# Shaping a minibinder for a bacterial bAvd-like protein

Our target was a bacterial bAvd-like domain-containing protein.

Target sequence: MLLKEKEAYRLWLPIHRDFPKVERFGIGQKIEQSFLDLLELTFASVYLAQEQKILMLSRSIAKLDNLKFFMQLAWESKLIPTEKYAVISGEFENIGQQLGSWRKGLLEKQKTLIP

Starting binder sequence: GDEEEDAEDDAQLEKDRGGPKPFRKARTAFMAVAQLLRGKRRAAGSDAALRKVRAIRAAARRVYREARRVRRDPRRTRRLYKRLLKLLSQARAL

The two are predicted to dock like this:
Amino acid sequence: MLLKEKEAYRLWLPIHRDFPKVERFGIGQKIEQSFLDLLELTFASVYLAQEQKILMLSRSIAKLDNLKFFMQLAWESKLIPTEKYAVISGEFENIGQQLGSWRKGLLEKQKTLIP
Amino acid sequence: GDEEEDAEDDAQLEKDRGGPKPFRKARTAFMAVAQLLRGKRRAAGSDAALRKVRAIRAAARRVYREARRVRRDPRRTRRLYKRLLKLLSQARAL
């Protein structure tokens, strides 16, 4: 899960570098910050107790959705080649499935502990 | 309906993990088309817009089905991957 986020980030670095200067420091910086926020949230969730872990994973999922939105916007704006967008978009779907599965599993444990 | 077909596509994509590199690329491209078109369907403001979304989705599903059938043939799979990228660009224009 965190490993896949790191791999997706490595795909993003050369894409970001190829943005024109104005967009690199505009939408490109927004994407960069959202990516780092996702990594931070997922990293923090690893060491938390179950209730805090569920909350932090929900924040990670929301940040991933923001990242997907801005990545799609950048691609729609012709800042990202279609082939590179298909690759990183696919990685985001894989990450989303893993985050969702982890959170769902924790929620099911929580339900069995509630009288 | 549309949501039932989306669920079928998600299940099939999970089953299709792995395989030769050209097929993995085609799978990734189809996944991107499917996700983009879900957003376009939710945002469609007219019956004409919805018909265009469904037409591209149907075309992408046919291309991906063929890619699954020929996944061991790199030349055919690469052509189908390129078709999926073209459909992705067409979906962008909606």

Every structure and every effect on binding here was a computer prediction, and none was measured.

## Helix 4, opposite the target's Trp75 and Glu83

Let's begin with the binder mutation alanine 93 to aspartate, which was predicted to be a probable improvement. Neither side chain made a steady contact with the target. Elsewhere, binder Met31 and Leu36 stopped packing against target Gly90 and Gln72, respectively, and binder Arg92 lost its hydrogen bond to the backbone of target Trp75. So the contacts did not explain the gain. This variant became the parent sequence, the best design so far and the basis for comparison.

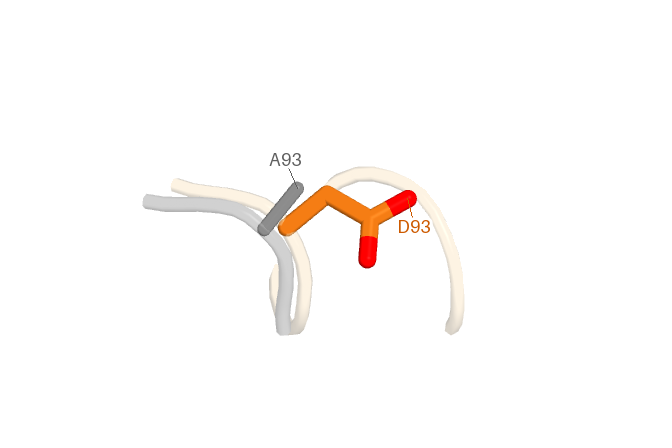
Alanine 93 to aspartate, with the old side chain in gray and the new in orange; target residues, blue in these close-ups, were too distant to draw here. Each close-up shows one of several predicted models, with close polar atoms joined by dashes; the text goes by what most predictions agree on, which may be fewer bonds.

After leucine 88 to serine, the modelled interface was plausibly less stable. The leucine had rested against target Trp75, Thr82 and Ala86, whereas the small, polar serine reached only Trp75. Contacts appeared elsewhere, including a salt bridge from binder Asp93 to target Lys78, but they apparently could not make up for the lost nonpolar packing. Leu88 stayed.

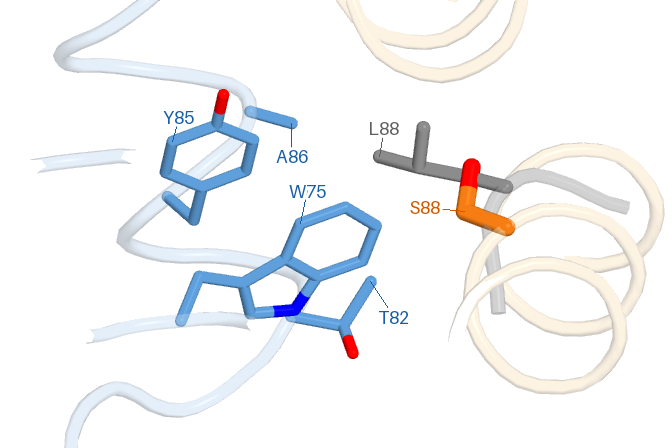
Leucine 88 to serine, with target Trp75, Thr82, Tyr85 and Ala86.

What about leucine 88 to phenylalanine? In predicted binding, this variant was impaired. It could not be placed on the target with confidence, so we had no new contacts to inspect. Phenylalanine is hydrophobic too, which suggested that the surface around target Trp75 and Thr82 selected for leucine's size and shape as well.

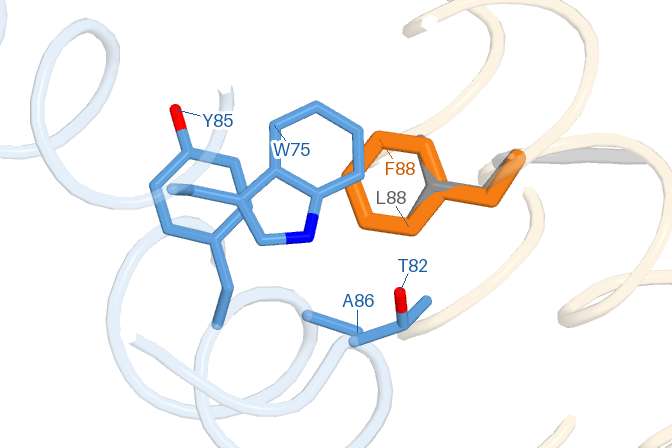
Leucine 88 to phenylalanine, beside target Trp75, Thr82, Tyr85 and Ala86.

For leucine 85 to asparagine, the computed affinity was severely compromised. About one helical turn from position 88, Leu85 had packed against target Glu83, and with asparagine no reliable binding arrangement emerged. Remember that glutamate has a nonpolar stem below its charged tip, which a leucine may have covered better than a polar amide could.

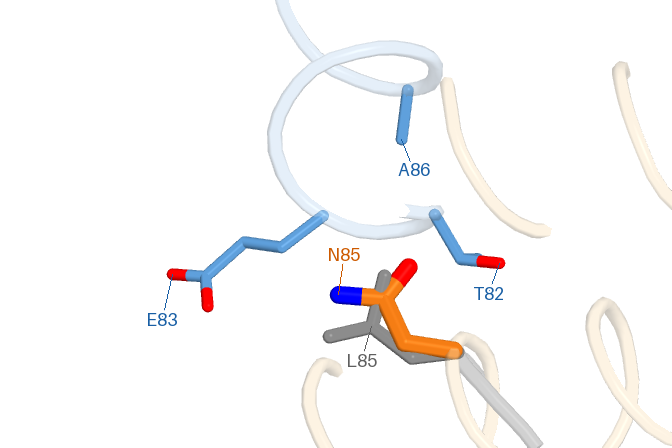
Leucine 85 to asparagine, with target Thr82, Glu83 and Ala86.

At the same position, leucine 85 to tryptophan came out of the prediction as a probable impairment. The indole kept the contact with target Glu83 and extended to Ala86 and Val87. However, binder Tyr81 lost both its hydrogen bond and its packing with Glu83, and binder Arg17 lost a hydrogen bond to target Asn94. Although binder Arg92 regained its bond to the target backbone, the larger ring seemed to cost its neighbors more than it added.

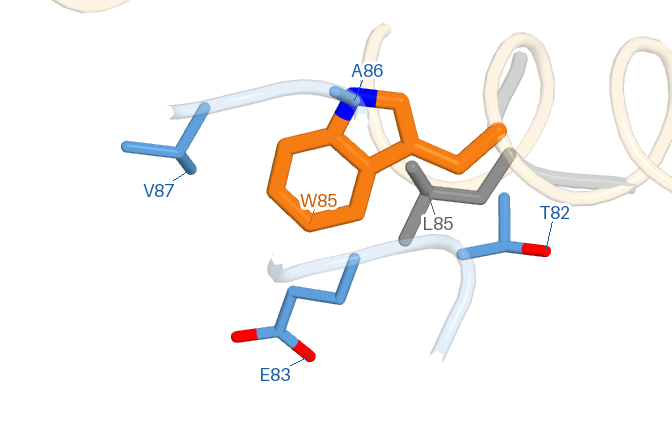
Leucine 85 to tryptophan, near target Thr82, Glu83, Ala86 and Val87.

With arginine 92 to glutamine, the interface was expected to be far less stable. The arginine had lain against target Trp75, Glu76 and the loop residue Lys78, close to that lysine's positive charge. Glutamine removed this pairing of like charges, yet the binder no longer had a dependable position. Presumably the arginine's packing was worth more than any repulsion cost.

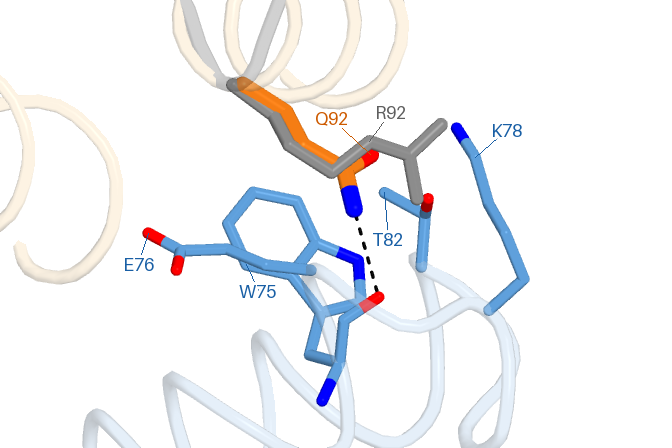
Arginine 92 to glutamine, with target Trp75, Glu76, Lys78 and Thr82.

## Helix 2, opposite the target's Ala86

Now let's cross to the binder's second helix. As far as modelled binding went, the threonine 28 to glutamate variant was impaired. Threonine had only brushed target Ala86, Val87 and Gly90. The longer glutamate brought a negative charge close to target Glu91, making repulsion a likely explanation.

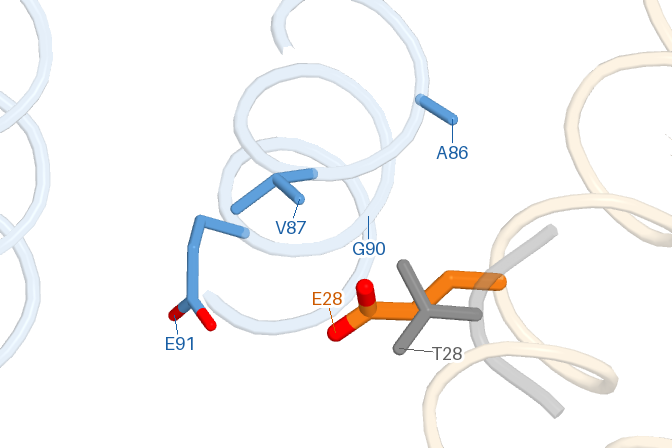
Threonine 28 to glutamate, with target Ala86, Val87, Gly90 and Glu91.

Next door, alanine 29 to isoleucine left the predicted affinity badly compromised. The alanine had just grazed target Ala86, and the isoleucine variant gave no trustworthy complex. There may have been room for a methyl group and little more, so a light contact was not necessarily a sign of spare space.

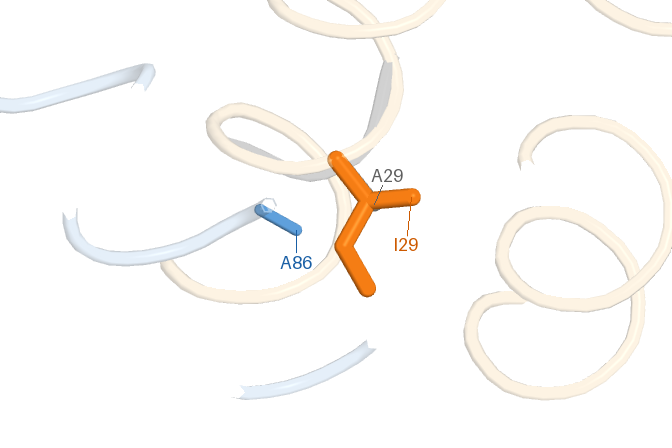
Alanine 29 to isoleucine, laid onto the parent sequence's pose, with target Ala86.

## Helix 4, around the target's Thr82

Back on helix 4, leucine 85 to methionine was computed to be a probable impairment, and a large one. Where leucine had sat against target Glu83, the methionine variant had no well-defined placement. Methionine is similarly hydrophobic, but unbranched and more flexible. Taken with asparagine and tryptophan, it pointed to a preference for leucine's particular shape.

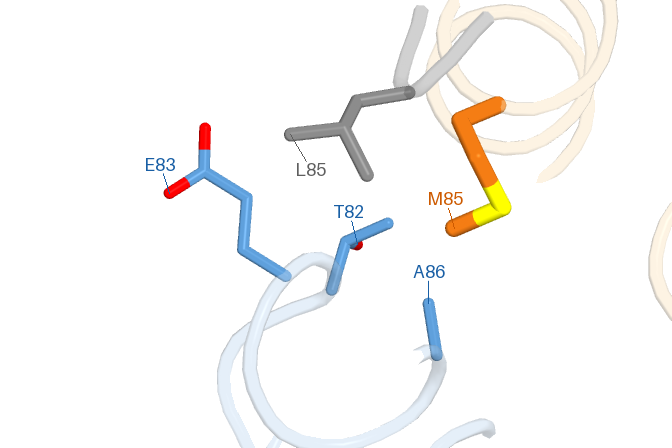
Leucine 85 to methionine, beside target Thr82, Glu83 and Ala86.

After arginine 92 to valine, the predicted interface was plausibly much less stable. No credible bound arrangement was found. A short, branched valine probably could not span target Trp75, Glu76 and Lys78 as arginine had, and valine is also less at home in a helix.

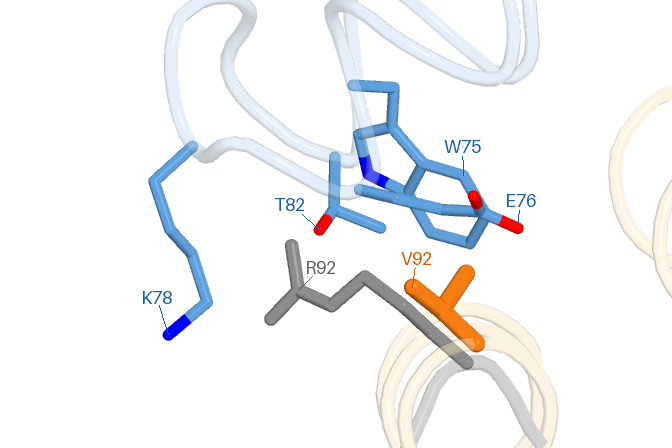
Arginine 92 to valine, laid onto the parent sequence's pose, with target Trp75, Glu76, Lys78 and Thr82.

Then came serine 89 to tyrosine, a variant whose computed binding was greatly impaired. Serine had formed a hydrogen bond with target Thr82, while with tyrosine the binder's position became uncertain. Both carry a hydroxyl, but tyrosine holds it at the far end of a ring, which likely did not fit so close to the target.

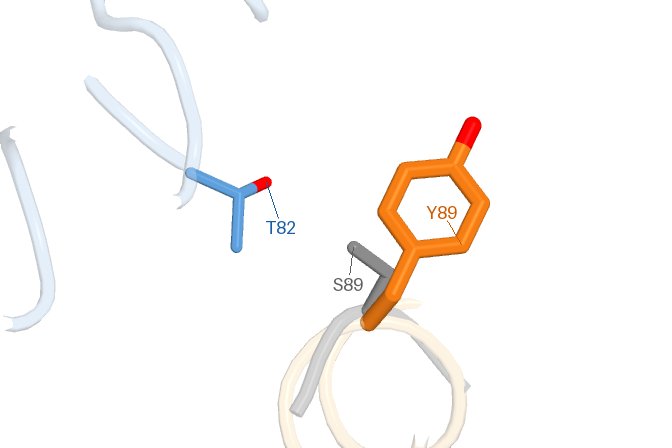
Serine 89 to tyrosine, with target Thr82.

## Charged side chains on helices 3, 2 and 4

For glutamate 66 to lysine, the expected affinity was essentially unaltered. This position lay on helix 3, and neither residue touched the target consistently, which may be why even a charge reversal mattered so little. The parent sequence kept its glutamate.

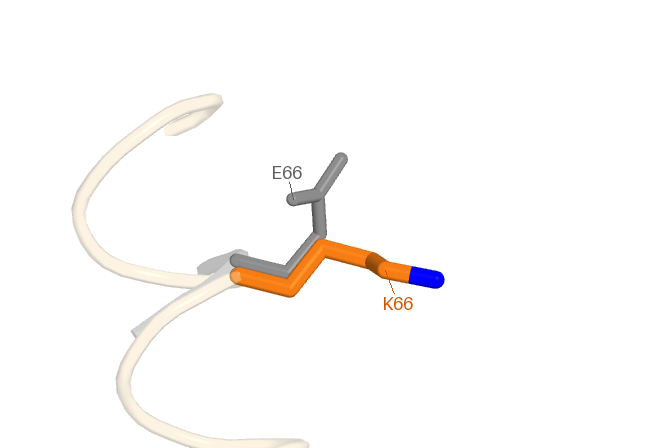
Glutamate 66 to lysine, with no target residue near enough to draw.

On helix 2, lysine 25 to tyrosine was a probable wash in the prediction. The lysine had formed a salt bridge with target Glu83 in the starting design, but hardly reached it in the parent sequence. Tyrosine leaned on target Val87 instead, and binder Gln35 gained a hydrogen bond to target Glu93. These new contacts brought no clear benefit, and the mutation was not carried forward.

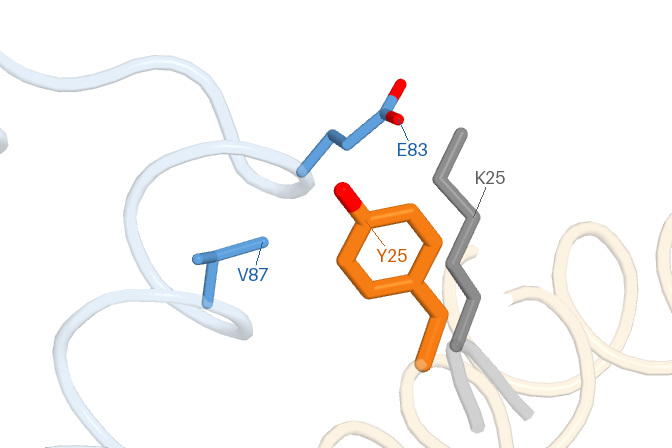
Lysine 25 to tyrosine, with target Glu83 and Val87.

With arginine 92 to alanine, on helix 4, the interface was modelled as far less stable. A methyl group replaced the long side chain that had covered target Trp75, Glu76 and Lys78, and the complex could not be reliably defined. Alanine is a good helix former, so the common thread with glutamine and valine seemed to be the loss of arginine's reach and its flat, charged head.

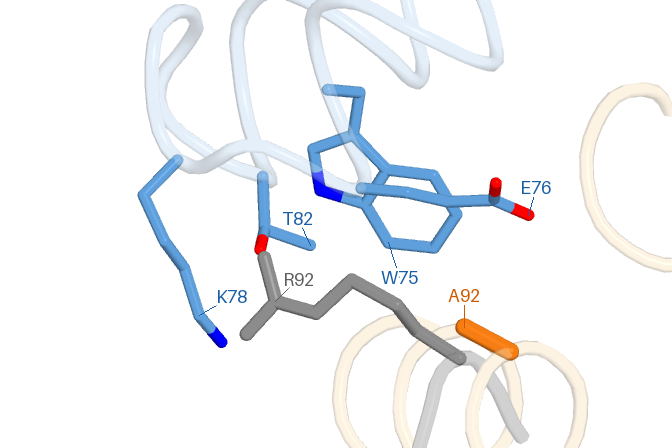
Arginine 92 to alanine, near target Trp75, Glu76, Lys78 and Thr82.

## Helix 2, near the target's Trp75 and Tyr85

Consider leucine 36 to threonine. In terms of predicted binding, this variant was greatly improved. Both residues packed against target Trp75, and the added contact was on helix 4, where binder Arg92 gained a hydrogen bond to target Thr82. Perhaps the smaller side chain let the two binder helices settle better around the tryptophan, though the contacts only partly explained so large a gain. Thr36 joined Asp93 in the new parent sequence.

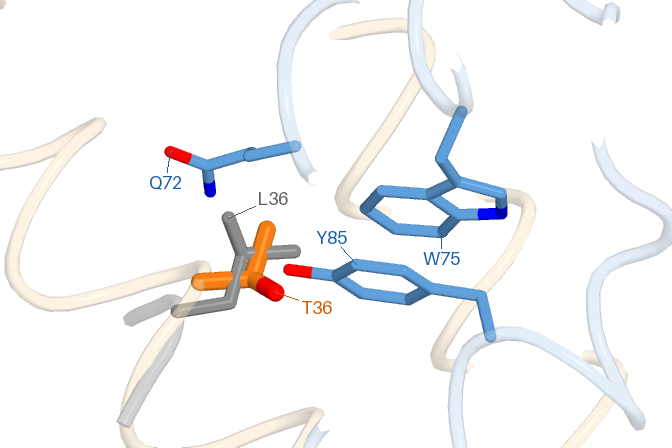
Leucine 36 to threonine, with target Gln72, Trp75 and Tyr85.

One turn away, alanine 32 to leucine gave an improved computed affinity. Alanine had only skimmed target Ser89, whereas leucine nestled against Tyr85, Ala86 and Ser89, apparently filling available space along the target helix. Binder Arg17 also gained a salt bridge to target Glu93, while binder Arg92 gave up its new hydrogen bond to Thr82. This mutation was kept.

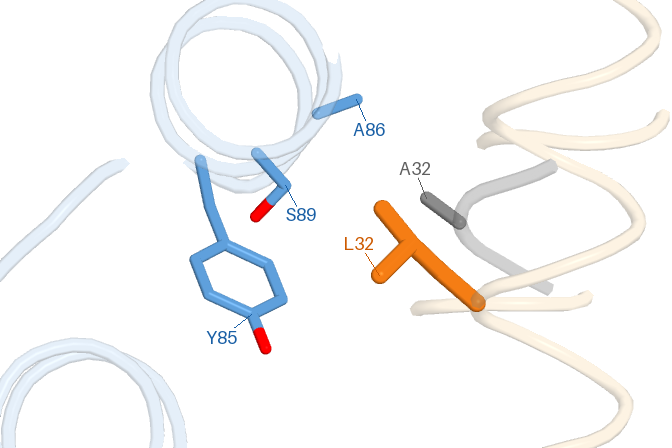
Alanine 32 to leucine, with target Tyr85, Ala86 and Ser89.

## The interface as a whole

The best design combined alanine 93 to aspartate, leucine 36 to threonine and alanine 32 to leucine. It was predicted to bind far better than the starting design, with a confidently modelled interface.

Final binder sequence: GDEEEDAEDDAQLEKDRGGPKPFRKARTAFMLVAQTLRGKRRAAGSDAALRKVRAIRAAARRVYREARRVRRDPRRTRRLYKRLLKLLSQARDL

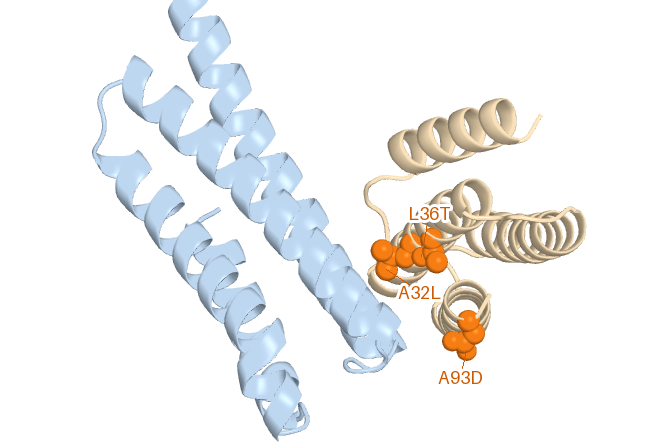
The final complex, with the target in pale blue, the binder in pale orange and the side chains that differed from the start as orange spheres.

So what did this target want from a binder? On helix 4, the predictions favored leucine at 85 against target Glu83, leucine at 88 against Trp75 and Thr82, a small hydrogen-bonding serine at 89 for Thr82, and a long arginine at 92 across Trp75, Glu76 and Lys78. In the final model, binder Tyr81 and Lys82 added a hydrogen bond and a salt bridge to target Glu83, and binder Asp93 paired with target Lys78, a bridge not seen when that mutation first appeared.

On helix 2, they favored a compact threonine at 36 beside target Trp75, a hydrophobic leucine at 32 against Tyr85, Ala86 and Ser89, and a small alanine at 29. Binder Arg17 and Arg27 supplied positive charge for target Glu93, although neither was varied. Positions 25 and 66 each tolerated the one mutation tried.

The predictions argued against shortening the binder's Arg92, adding bulk at 29 or 89, placing a negative charge at 28 near target Glu91, and exchanging Leu85 or Leu88, even for the other hydrophobic side chains tried.